Student: Which surface does the nanobody cover on this target, a BspA family leucine-rich repeat surface protein from Pseudomonadota?

Target: MENHDREHFSALGCPSSVTWTNDISKMFTQTDISHMKTKGIDLGDYRSVSINAVAIYSRVKSGSMPPPGSGEDRWTADMVNLFGCWIQQNTPE

Starting nanobody: QLQLVESGGGLVQAGGSMRLSCAASRNIGRLIVGWHRQAPGKQRELVAKILFGATDYADSVKGRFTISRDNTKNTVYLQMNSLKVEDTAVYYCAAYNSLFGDLYWGQGTQVTVSS

Structure prediction before any mutation:
């Protein structure tokens, strides 16, 4: 019963439209933004994230972003999936 | 620990509208949150889910139901319009943290649609 519910609930797939404005911009905290500015990436800026999207995806999937010990929770698998869908859709604003 | 409390259920005439609320005891802005329903003698089915601005709906409710969220109140809503007798069920709020496999359920609220 519970595994059936998990399977149906967690299986988001890719929504037909994932955008920066409605979705992706809301996934980064101020801590995330401040940290990555020291590395030359502005997580608050659409173009910066769009240009760096594959690298960001790799880091959120592996758990190296947000850094362990930063006080920020790791992205859930569903957040990682949503970001991946955005990349597949050519990062619409 | 996360607690979810549904409200807004009751009796409504077919063709009518009703809004359900799911209040969370903690921030749920990074979790999948959704509504499931279970009619008598049937399996519980997903009705709608939301993660940030991304939504998904069961085919049987598309165009009639809208899921939305207010993160300042840690609350998720289900607006149900054009209600049908077959929408009669207990509606459950659920939240899922796929990082840890934690699935949280509310206690349910009854929706009864009369003809």
């Amino acid at each position: 019963m519970e595994n059936h519910d998990r399977e149906h609930f967690s299986a988001l797939g890719c929504p037909s439209s994932v955008t920066w404005t409605n979705d992706i911009s809301k996934m980064f905290t101020q801590t995330d933004i401040s940290h990555m500015k020291t590395k030359g990436i502005d997580l608050g800026d659409y173009r910066s994230v769009s240009i760096n999207a594959v690298a960001i995806y790799s880091r959120v999937k592996s758990g190296s972003m947000p850094p362990p010990g930063s006080g920020e929770d790791r992205w859930t698998a569903d957040m990682v999936n949503l970001f991946g869908c955005w990349i597949q859709q050519n990062t619409p604003e | 620990q996360l607690q979810l409390v549904e409200s807004g259920g009751g009796l409504v005439q077919a063709g009518g509208s009703m809004r359900l609320s799911c209040a969370a005891s903690r921030n749920i802005g990074r979790l999948i949150v959704g509504w499931h329903r279970q009619a008598p003698g049937k399996q519980r089915e997903l009705v709608a889910k939301i993660l940030f601005g991304a939504t998904d709906y069961a085919d049987s409710v598309k165009g009639r139901f809208t899921i939305s969220r207010d993160n300042t109140k840690n609350t998720v809503y289900l607006q149900m319009n054009s209600l049908k007798v077959e929408d009669t069920a207990v509606y459950y709020c659920a939240a899922y943290n796929s990082l840890f496999g934690d699935l949280y359920w509310g206690q349910g609220t009854q929706v009864t649609v009369s003809s």

Tutor: It covers a largely helical patch around target F9, M27 and D78, plus neighbouring loops. Numbering is sequential, without an antibody scheme. Every complex here is a computed model, and every outcome a prediction drawn from it rather than a measurement.

Student: With the start as the current lead, how do binder mutations F52M, S98K and L103H fare together?

Tutor: They are predicted to be harmful. The binder sits differently, with position 52 leaving target K26, M27 and M79, and 103 leaving target R6 and F9. K98 trades hydrogen bonds to target A77 and D78 for a brush with E7 and H8.

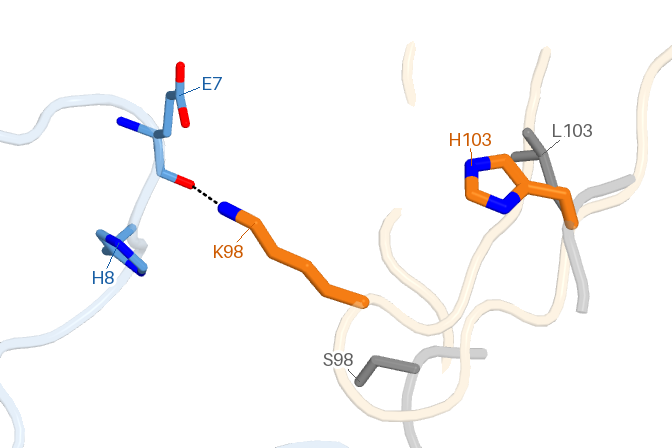
S98K and L103H near target E7 and H8, with the old binder overlaid on the new pose (old side chains gray, new orange, target blue). Each close-up shows one of several predicted models, with close polar atoms joined by dashes; the text counts only contacts that most of the models share.

Student: What about F52V, S98D and F100Y?

Tutor: This trial is predicted to be very harmful, and yields no reliable binding geometry. Binder F100 has no stable contact to lose, but valine shrinks the side chain against target M27 and M79, and aspartate may repel target D78.

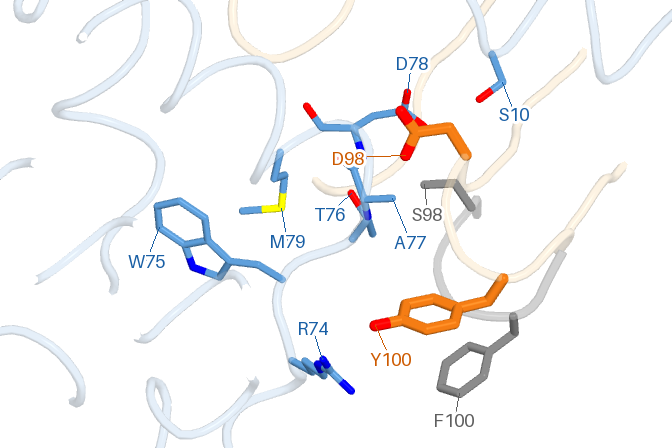
F100Y and S98D, overlaid on the earlier pose, near target R74 through M79.

Student: And K49I, L51Q and L99W?

Tutor: Very harmful, by prediction, with the binder's placement uncertain. Isoleucine cannot make lysine's hydrogen bonds to the target backbone, glutamine brings polarity toward target L12 and L82, and tryptophan may crowd target R74 and T76.

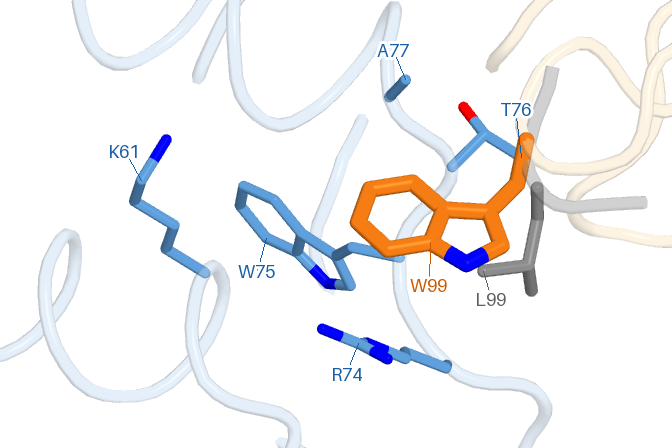
L99W beside target R74, W75 and T76.

Student: How do I32V, F52R and Y96H do?

Tutor: The set is predicted to be strongly harmful. No dependable complex emerges. It changes two residues touching target F9 and puts a charge where a ring meets the target methionines, but the blame cannot be divided.

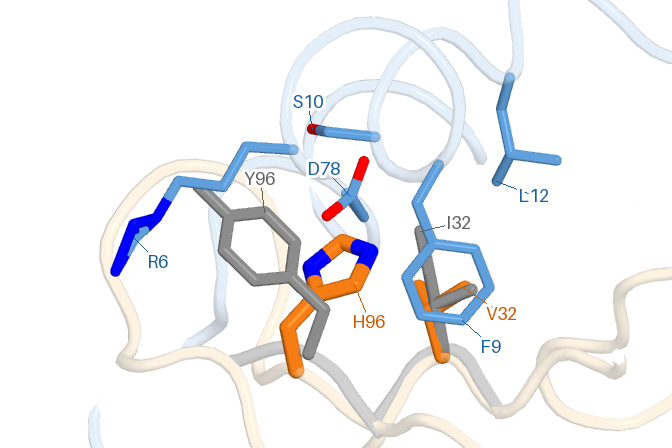
Y96H and I32V, overlaid on the earlier pose, near target R6, F9 and D78.

Student: What comes of R30K, F52V and S98D?

Tutor: These too are predicted to be very harmful, leaving the docking unresolved. Binder R30 ordinarily rests on target M79. F52V and S98D recur from the second trial, which casts suspicion on the pair without isolating either.

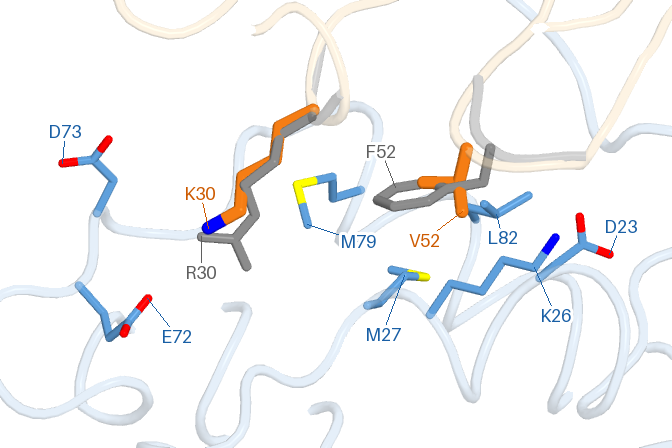
F52V and R30K near target K26, M27 and M79.

Student: Suppose the mutations are G53Y, A54K and L99T?

Tutor: They are predicted to be severely harmful, with no trustworthy pose. Binder G53 and A54 hydrogen-bond to target D23 through their backbone, a close approach that bulky side chains may obstruct. Threonine also offers target R74 and T76 less surface than leucine.

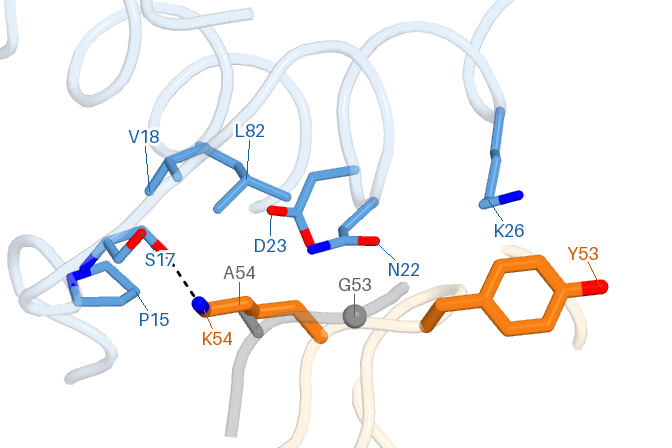
A54K and G53Y near target P15, N22 and D23.

Student: What does I32V do alone?

Tutor: It is predicted to be helpful, and joins the current lead. Valine touches target F9 and D78 just as isoleucine does. The smaller side chain may fit more comfortably, but the contacts do not explain the gain.

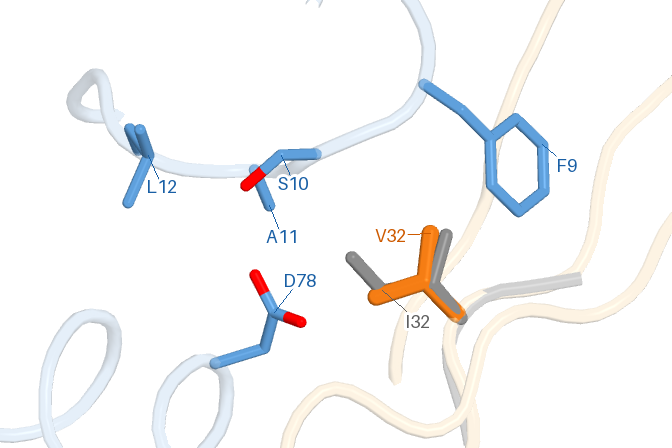
I32V beside target F9 and D78.

Student: And R30G on top of that?

Tutor: That mutation is predicted to be harmful. Arginine's long side chain lies against target M79, while glycine only grazes target T76 and M79, so the cost may be packing that nothing replaces.

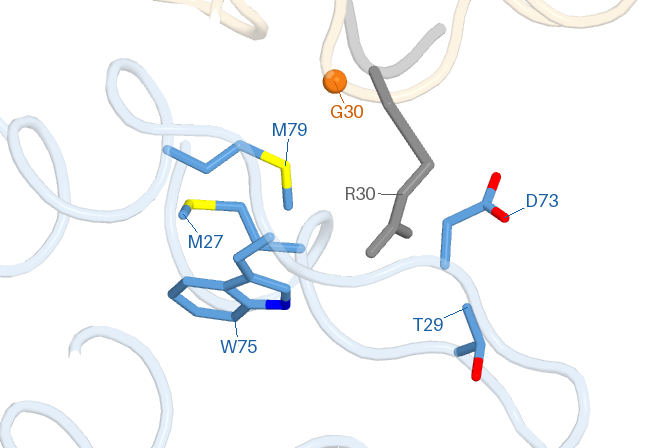
R30G near target M27, W75 and M79.

Student: How about A54S, F100Y and G101D?

Tutor: Together they are predicted to be helpful, and all enter the current lead. S54 keeps its contact with target P15 and adds a side-chain hydrogen bond to target D23, which binder F52 now touches too. D101 swaps a backbone hydrogen bond for a salt bridge with target R6, while Y100 merely skims target D73. Either new polar contact could contribute.

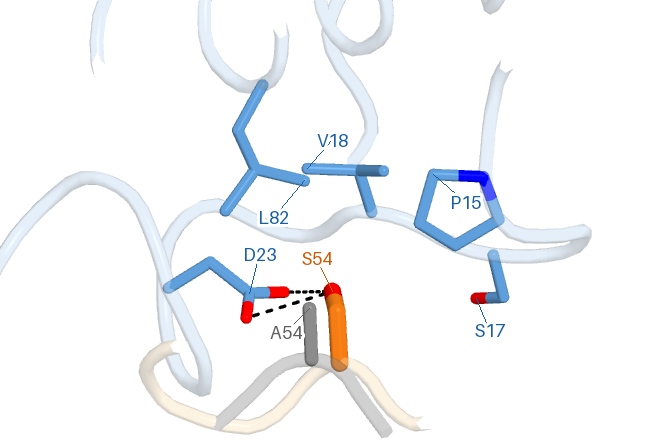
A54S beside target P15 and D23.

Student: What happens with R30E?

Tutor: It is predicted to be very harmful. Glutamate still lies against target M79, but cannot donate the hydrogen bond that arginine now makes to the target M27 backbone. That loss, or the reversed charge, probably outweighs a new contact between binder F52 and target L82.

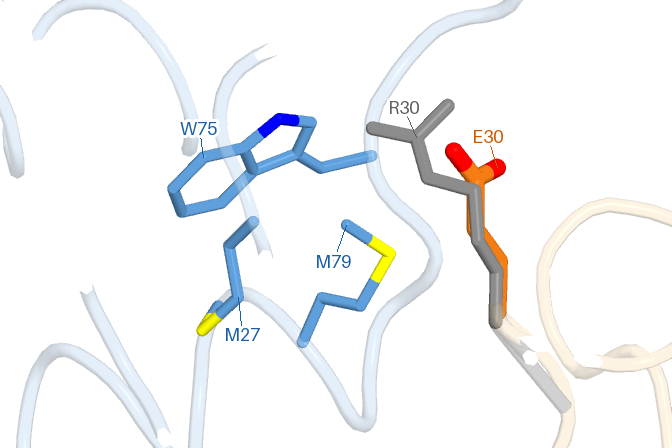
R30E near target M27, W75 and M79.

Student: And V32Y, V33F and Y96N?

Tutor: The prediction is that they are highly harmful, and no credible pose results. Tyrosine may overfill the space by target F9 and D78, while asparagine lacks the ring covering target R6, F9 and S10. Binder V33 has little target contact to begin with.

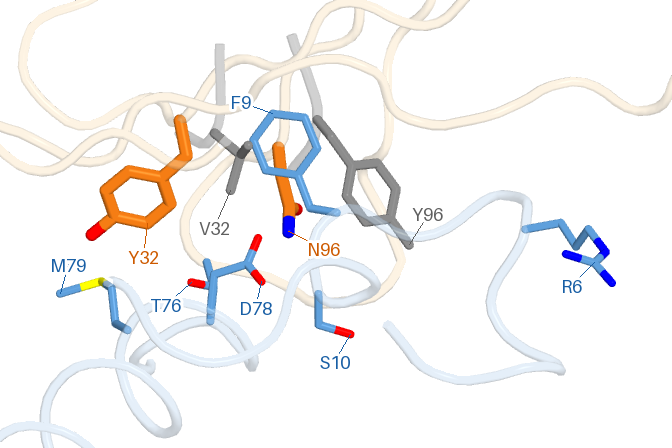
V32Y and Y96N near target R6, F9 and D78.

Student: What does L103I change?

Tutor: It is predicted to be harmless, leaving things about level, so the current lead keeps leucine. Both isomers lay a similar hydrophobic surface against target R6 and F9.

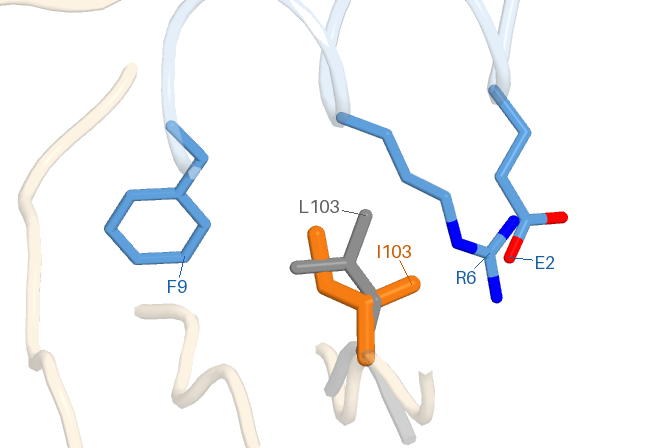
L103I beside target R6 and F9.

Student: How do G29N, S98D and D101G compare?

Tutor: They are predicted to be very harmful. Position 29 still makes no lasting contact, and G101 gives up the salt bridge with target R6. D98 puts negative charge beside target D78, serine's former hydrogen-bond partner, so repulsion is plausible. Binder K49 also loses its bonds to the backbone of target H8 and F9.

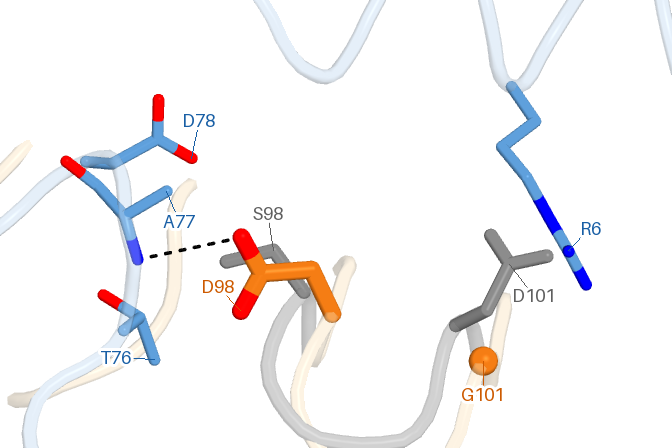
S98D and D101G near target R6, A77 and D78.

Student: What of N97L, S98N and D101Y?

Tutor: This combination is predicted to be strongly harmful. The binder shifts, positions 97 and 98 disengage, and Y101 only brushes target N3 and H4 instead of pairing with R6. In the framework, binder H36 leaves target F9 and binder R44 loses its salt bridge to target D5.

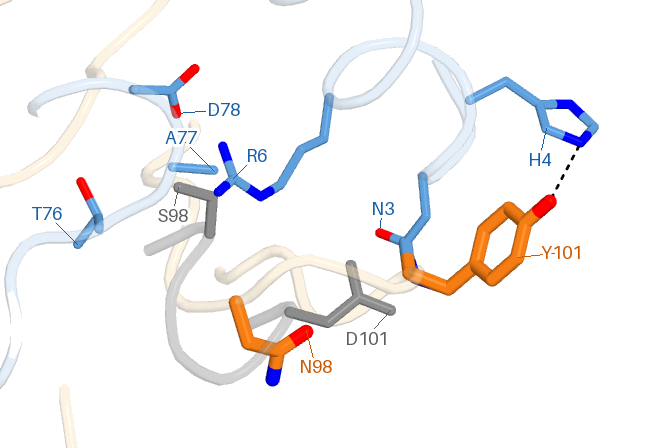
S98N and D101Y near target N3, H4, R6 and D78.

Student: And G29R, R30G and D101G?

Tutor: The trio is predicted to be helpful and becomes the current lead. R29 rests on target M27 and bonds to its backbone, while the backbones of G30 and G101 bond to target T76 and R6, respectively. The salt bridge to R6 goes, as do some contacts of binder K49 and F52. R29 seems to take over part of R30's role, perhaps explaining why R30G is tolerated here but not alone.

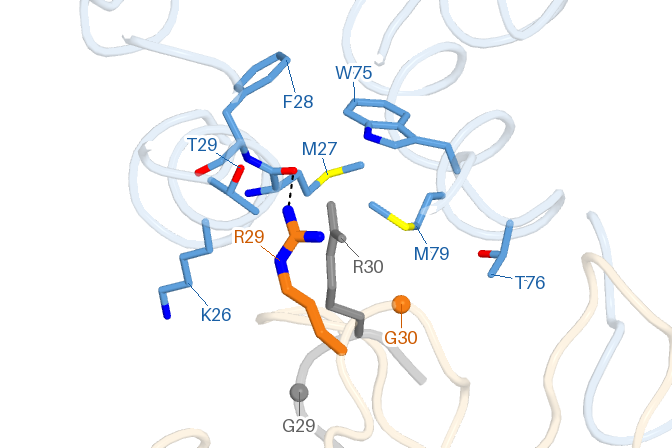
R30G and G29R near target M27, T76 and M79.

Student: How does F52Q fare?

Tutor: It is predicted to be very harmful. Phenylalanine spans target K26, M27, M79 and L82. Glutamine reaches target D23 but loses K26 and M79, and binder R29 stops resting on M27. This largely greasy patch apparently prefers a broad nonpolar ring.

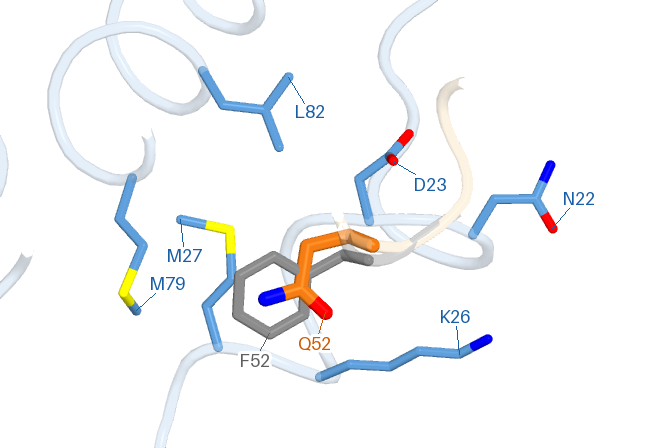
F52Q among target K26, M27, M79 and L82.

Student: What about K49Y?

Tutor: Harmful, according to the prediction. Lysine bonds to the target H8 backbone and lies along F9. Tyrosine meets target L12 instead, and binder L46 loses F9 too, suggesting that a slender, flexible donor fits better.

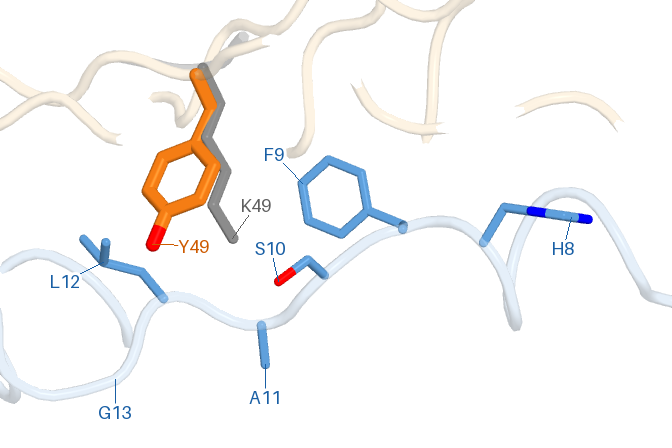
K49Y near target H8, F9 and L12.

Student: And K49I, F52L and L99H?

Tutor: They are predicted to be severely harmful. With no convincing complex, the reasons are tentative: position 49 loses its donor, 52 its ring, and 99 its aliphatic surface against target R74 and T76.

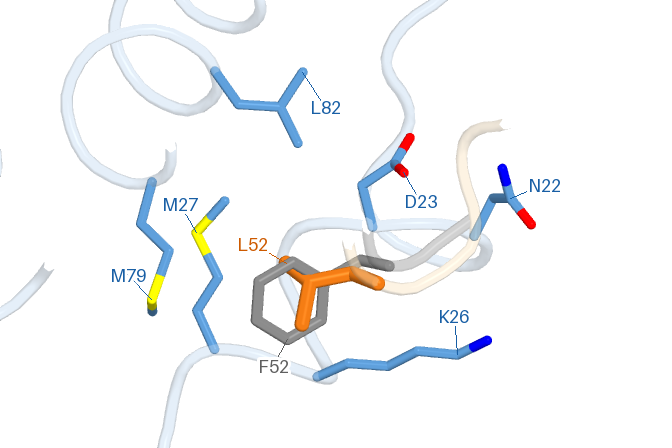
F52L near target K26, M27, M79 and L82.

Student: What is the effect of L103T?

Tutor: This mutation is predicted to be very harmful. Leucine covers target D5, R6 and F9, whereas threonine holds none, probably being too short and polar. Binder K49 also loses target H8, and binder W105 loses target D5, although binder R29 gains a bond to the target K26 backbone.

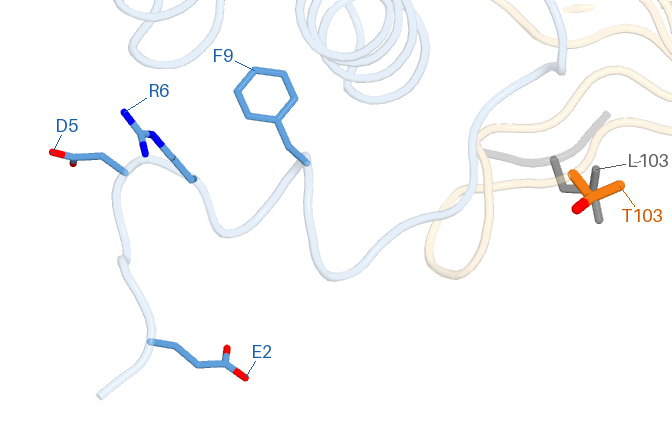
L103T near target D5, R6 and F9.

Student: Which design comes out best overall?

Tutor: The one carrying G29R, R30G, I32V, A54S and F100Y, with glycine back at 101. It is predicted to be far better than the start, with a confidently modelled interface.

Its sequence: QLQLVESGGGLVQAGGSMRLSCAASRNIRGLVVGWHRQAPGKQRELVAKILFGSTDYADSVKGRFTISRDNTKNTVYLQMNSLKVEDTAVYYCAAYNSLYGDLYWGQGTQVTVSS

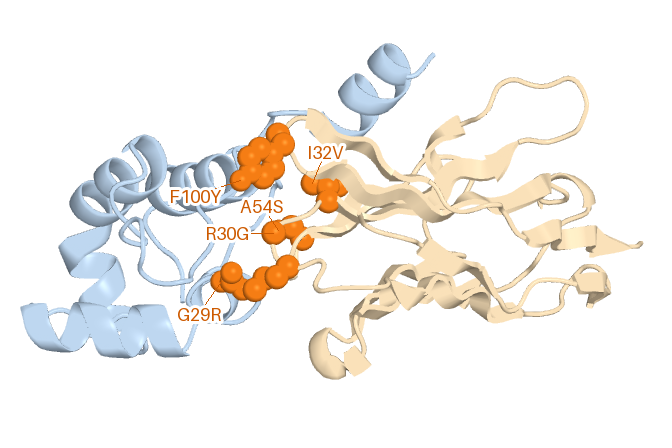
The final complex, with the target pale blue, the binder pale orange and side chains that differ from the start as orange spheres.

Student: So what does this target want from a binder?

Tutor: The predictions favor enclosing target F9 with binder V32, H36, L46, A94, Y96 and a leucine-sized hydrophobe at 103, and covering target M27, M79 and L82 with the ring of binder F52.

Around those patches they favor hydrogen-bond donors: binder R29 and K49 for the target backbone, and small serines at 54 and 98 for target D23 and D78. Binder R44 pairs with target D5, while a salt bridge from 101 appears optional.

They disfavor glutamine at 52, threonine at 103, tyrosine at 49, and glutamate or uncompensated glycine at 30. Charge at 98 and bulk at 32, 53 or 54 also look worth avoiding, though that evidence comes only from combined mutations.